Engineer: The target is a (2Fe-2S)-binding protein with this sequence: MNAVIQINSADAREYVRGDDGWFAIGSLDEVFGARACRGIDIEGVKIGLFRVDDEIHALDDICTHGAALLSDGEFEGHEVECPLHAGLVDVRTGRALAAPVSRDTRHHETRVEADVLFVRVQP

The starting antibody Fv is: VH: QVQLVQSGAEVKKPGASVKVSCKASGYIFLKYFIHWVRQAPGQGLEWMGRILPRRGKAKYAPRLQDRVTMTRDTSTSTVYMELSSLRSEDTAVYYCARNDDDGPGFKYWGQGTTVTVSS VL: DVVMTQSPLSLPVTLGQPASISCKSSQSLVNRYGIYLLNWFQQRPGQSPRRLIYEMSKRDSGVPDRFSGSGSGTDFTLKISRVEAEDVGVYYCMQHLKYPYTFGQGTRLEIK

Where do they meet?

Analyst: Numbering sequentially along each chain, the target's site has an acidic stretch of Asp72, Glu74, Glu76, Glu79 and Glu81, a loop carrying Pro83, Leu84 and His85, and a nonpolar run from Leu97 to Pro100. All the structures are modelled, and every outcome is a prediction drawn from them, not a measurement.

Engineer: What does light Y33V do?

Analyst: Light Tyr33 rests against the target's Ala67, Ala68, Leu69 and Pro83, and hydrogen-bonds to Asp72 and the Leu69 backbone. The design ranks worse, so the starting sequence remains the template, the best design so far. Valine cannot be placed reliably, but it is probably too short to cover that patch and has no hydroxyl for those bonds.

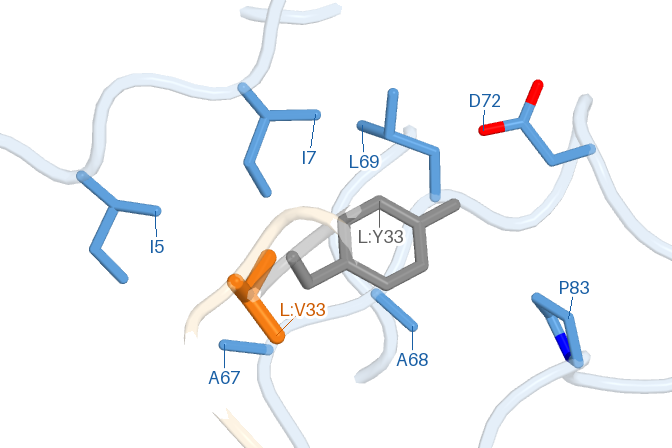
Light Y33V near the target's Leu69, Asp72 and Pro83, with the old side chain gray, the new one orange and target residues blue. In every panel, a dashed line is a polar contact in that particular model; the text goes by what most predictions agree on, which may be fewer bonds.

Engineer: And heavy R50Y?

Analyst: Heavy Arg50 forms a salt bridge with the target's Glu81. Replacing it is a large predicted loss, and arginine stays. The tyrosine's position is uncertain, though giving up the charge pair is the likely cost.

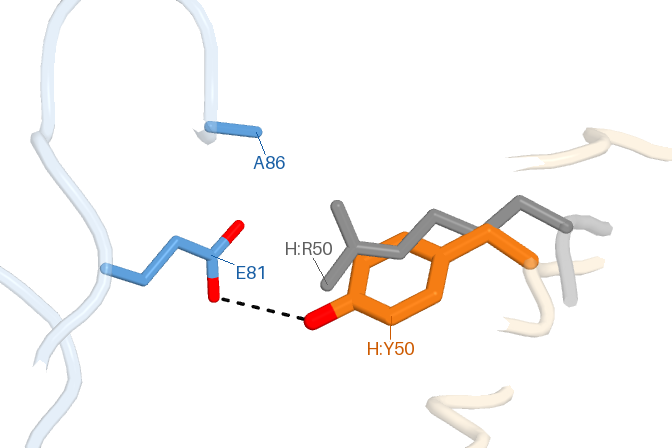
Heavy R50Y beside the target's Glu81 and Ala86.

Engineer: How about heavy P104N?

Analyst: Heavy Pro104, in CDR-H3, leans on the target's His85. This design ranks better and becomes the template. Asparagine hydrogen-bonds to His85, which suggests that the histidine is better served here by a polar partner than by packing alone.

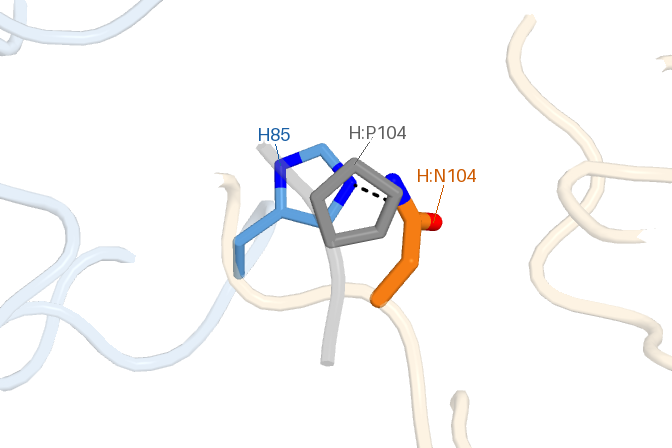
Heavy P104N with the target's His85.

Engineer: What happens with heavy R55H?

Analyst: Heavy Arg55 lies against the target's Glu79 and forms a salt bridge with it. Predicted binding is improved, and the change joins the template. Histidine hydrogen-bonds to Glu79, and its CDR-H2 neighbours adjust. Heavy Arg54 gains a hydrogen bond to the target's Leu97 backbone, while heavy Lys59 moves its salt bridge from the target's Glu74 to Glu76, which heavy Lys57 releases. The benefit may come from a more compact partner for Glu79, from this rearrangement, or both.

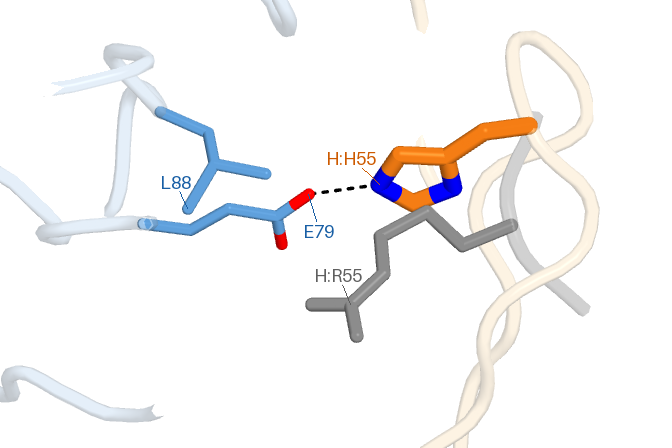
Heavy R55H near the target's Glu79 and Leu88.

Engineer: What about heavy G103T?

Analyst: Heavy Gly103 only grazes the target's His85 and Pro100. The modelled interaction gets weaker. Threonine and heavy Asn104 both settle against His85, and the backbone of heavy Asp102 bonds to the target's His65. However, heavy Lys57 and Lys59 lose their salt bridges to the target's Glu79 and Glu76, and light Tyr33 comes off the target's Leu84. Those losses may outweigh the local gains.

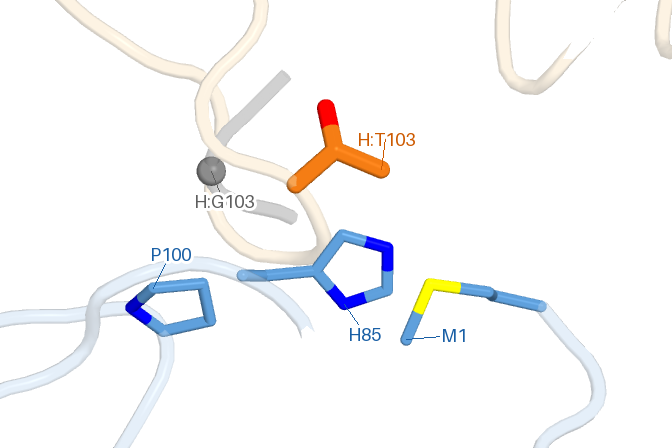
Heavy G103T beside the target's His85 and Pro100.

Engineer: And heavy G103S?

Analyst: It starts from the same glycine, with its faint contacts, and also ranks worse. Serine packs against the target's His85 and Pro100 and hydrogen-bonds to the His85 and Ala99 backbones, while light Tyr33 again leaves the target's Leu84. Both replacements add local contacts without helping, so the loop may depend on glycine's size or backbone freedom. The template keeps it.

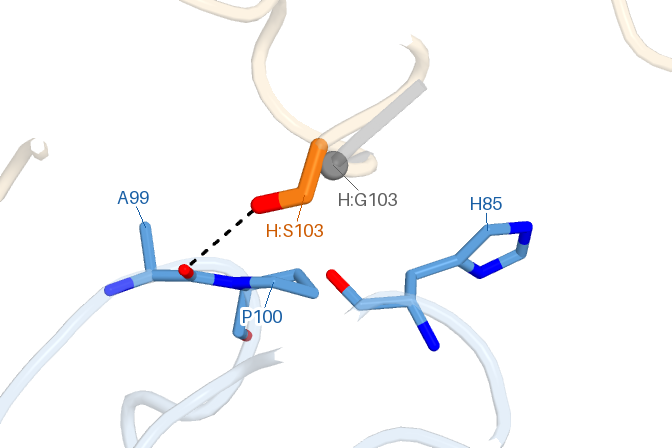
Heavy G103S among the target's His85, Ala99 and Pro100.

Engineer: How does heavy K31R fare?

Analyst: Heavy Lys31 shares a backbone-to-backbone hydrogen bond with the target's Ala99. The change is predicted to be neutral and is not carried forward. Arginine preserves both that bond and the positive charge, which probably accounts for the tie.

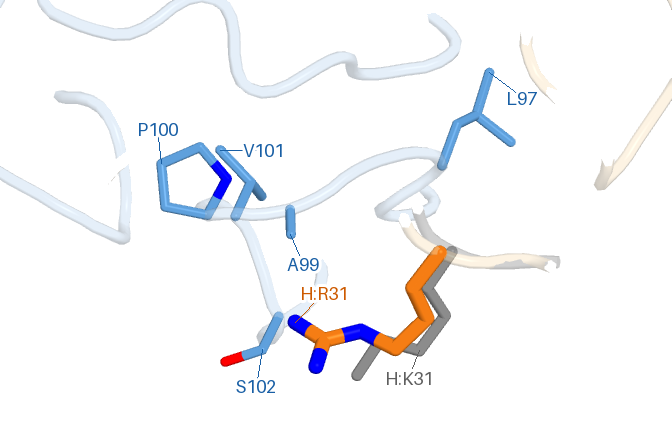
Heavy K31R near the target's Leu97, Ala99 and Pro100.

Engineer: What does heavy D102Y do?

Analyst: The backbone of heavy Asp102 hydrogen-bonds to the target's His85. Predicted binding is reduced. With tyrosine the bond is gone, leaving only glancing contact with the target's His65, His85 and Pro100. The bulky ring may shift the loop out of position.

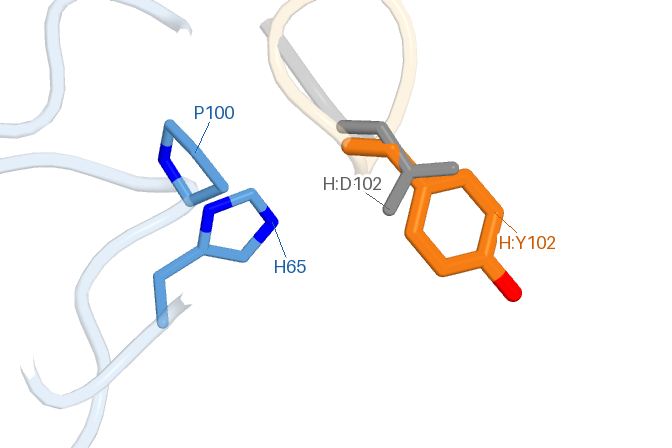
Heavy D102Y with the target's His65 and Pro100.

Engineer: And heavy F33L?

Analyst: Heavy Phe33 sits against the target's Ala98. The change is a predicted loss, so phenylalanine stays. Leucine merely brushes the target's Ala86 and Leu88, and heavy Lys57 loses its salt bridge to the target's Glu79. The flat ring seems to fill space that leucine cannot.

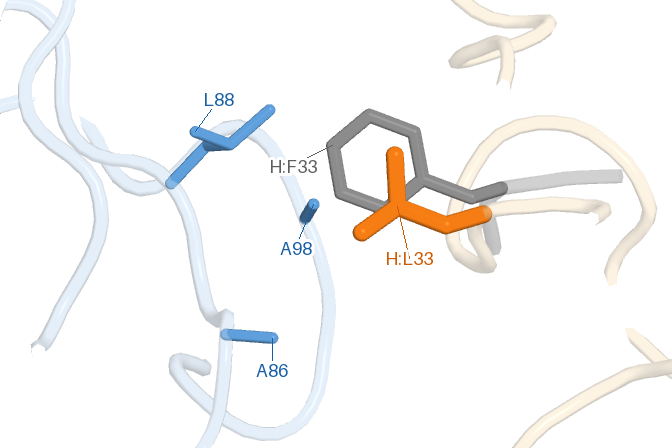
Heavy F33L among the target's Ala86, Leu88 and Ala98.

Engineer: What about heavy D102L?

Analyst: The template still has aspartate, its backbone bonded to the target's His85. This design ranks far worse. Like tyrosine, leucine loses the bond and hardly reaches the target's His65, His85 and Pro100. A small, polar or acidic residue may maintain the loop's shape, though the contacts don't explain why leucine costs more.

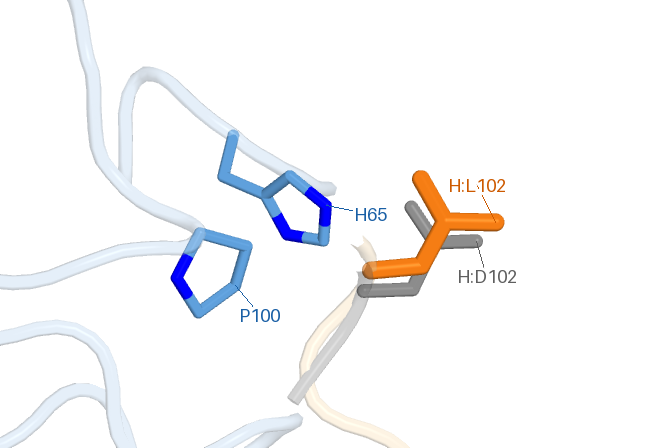
Heavy D102L beside the target's His65 and Pro100.

Engineer: How does heavy H55D compare?

Analyst: Heavy His55 hydrogen-bonds to the target's Glu79. The change is predicted to be deleterious, and histidine is retained. Aspartate puts a negative charge beside Glu79. Repulsion probably outweighs two additions elsewhere: a hydrogen bond from heavy Asp102 to the target's His65, and contact between light Tyr33 and the target's Ile5.

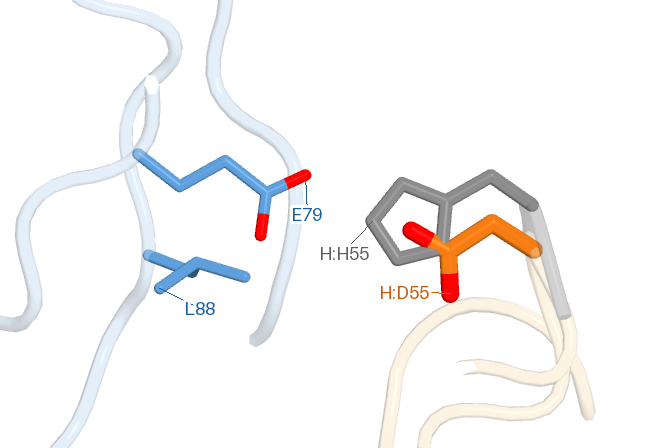
Heavy H55D near the target's Glu79 and Leu88.

Engineer: And heavy K57N?

Analyst: Heavy Lys57 has a salt bridge with the target's Glu79. Predicted binding is essentially unchanged, and the template keeps lysine. Asparagine scarcely contacts Glu79, so that bridge appears to add little, perhaps because heavy His55 already engages the same glutamate.

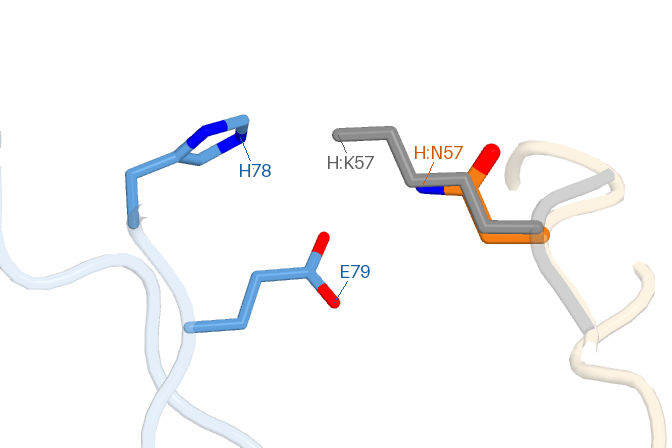
Heavy K57N with the target's His78 and Glu79.

Engineer: What happens with heavy D101I?

Analyst: Heavy Asp101 makes only marginal contact with the target's Pro100. The design ranks worse and is set aside. Isoleucine touches Pro100 just as lightly, so the contacts offer no explanation.

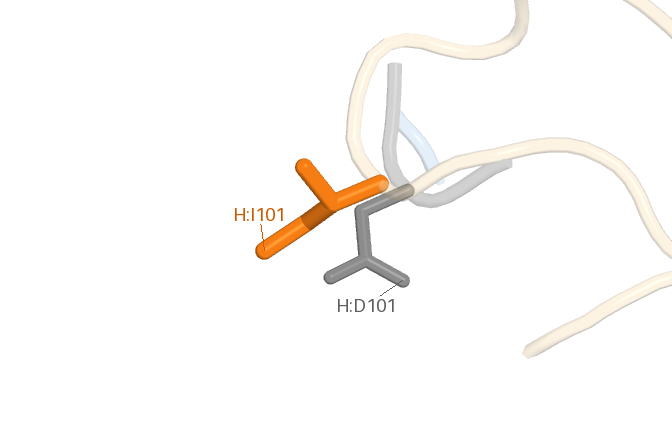
Heavy D101I, with no target residue close enough to be drawn.

Engineer: How about heavy K31M?

Analyst: Heavy Lys31 meets the target's Ala99 through their backbones. The modelled interaction gets weaker, so lysine stays. That hydrogen bond survives with methionine. Since arginine is tolerated, the missing positive charge may matter, possibly through longer-range attraction to this acidic target.

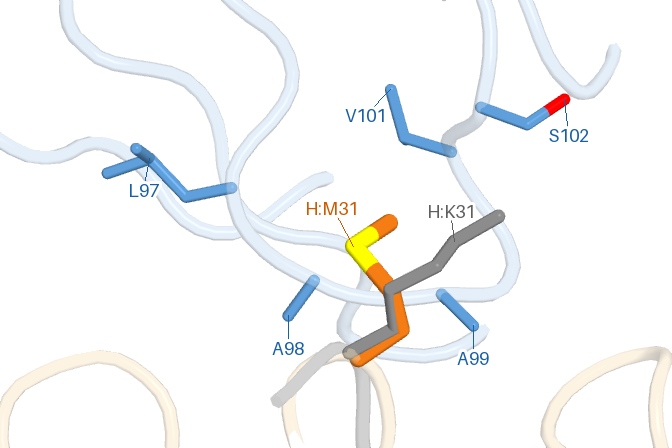
Heavy K31M near the target's Leu97, Ala98 and Ala99.

Engineer: What does light Y99K do?

Analyst: Light Tyr99, in CDR-L3, rests on the target's Glu81 and hydrogen-bonds to it. The change is a predicted gain and enters the template. Lysine forms salt bridges with the target's Glu74 and Glu81, and heavy Lys59 now pairs with both as well. A flexible, positive side chain probably suits these clustered acids better than a neutral ring.

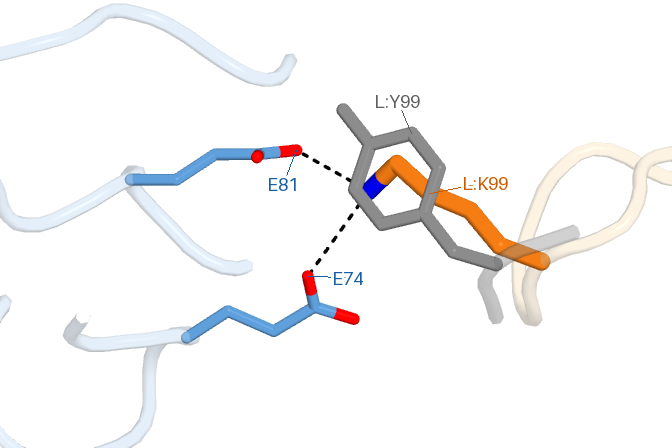
Light Y99K beside the target's Glu74 and Glu81.

Engineer: Which design is best overall?

Analyst: Heavy P104N + heavy R55H + light Y99K, which ranks far better than the start and has a confidently predicted interface. Its sequence is: VH: QVQLVQSGAEVKKPGASVKVSCKASGYIFLKYFIHWVRQAPGQGLEWMGRILPRHGKAKYAPRLQDRVTMTRDTSTSTVYMELSSLRSEDTAVYYCARNDDDGNGFKYWGQGTTVTVSS VL: DVVMTQSPLSLPVTLGQPASISCKSSQSLVNRYGIYLLNWFQQRPGQSPRRLIYEMSKRDSGVPDRFSGSGSGTDFTLKISRVEAEDVGVYYCMQHLKKPYTFGQGTRLEIK

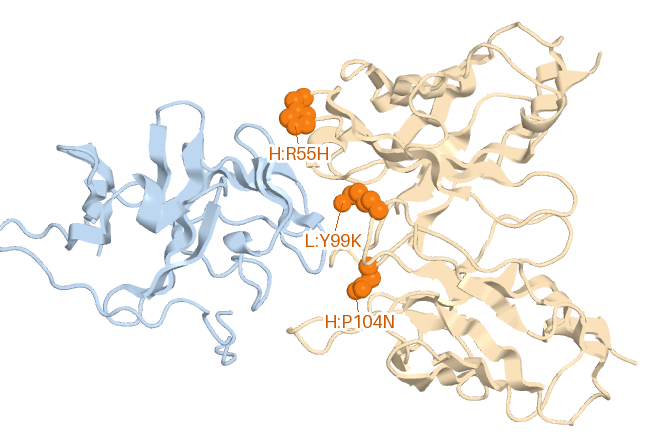
The whole final complex, with the target pale blue, the binder pale orange and the side chains changed from the start as orange spheres.

Engineer: So what does this target want from a binder?

Analyst: The predictions favor positive side chains facing its Glu74 and Glu81, supplied by heavy Arg50, heavy Lys59 and light Lys99. Light Arg32 likewise pairs with the target's Asp72. Not every acid needs another salt bridge, though: opposite the target's Glu79, histidine at heavy 55 ranks above arginine, and heavy 57 tolerates asparagine.

They also favor aromatic rings at light Tyr33 and heavy Phe33, covering the target's nonpolar patches around Pro83 and Ala98, respectively. In CDR-H3, the preferred residues are heavy Asp101, Asp102, Gly103 and Asn104, although the asparagine's bond to the target's His85 is not evident in the final model. Heavy 31 does best with lysine or arginine.

The predictions argue against an acid at heavy 55, removing the charge at heavy 31 or 50, shrinking either aromatic residue, putting hydrophobic side chains at heavy 101 or 102, and adding a side chain at heavy 103, even when it makes new contacts.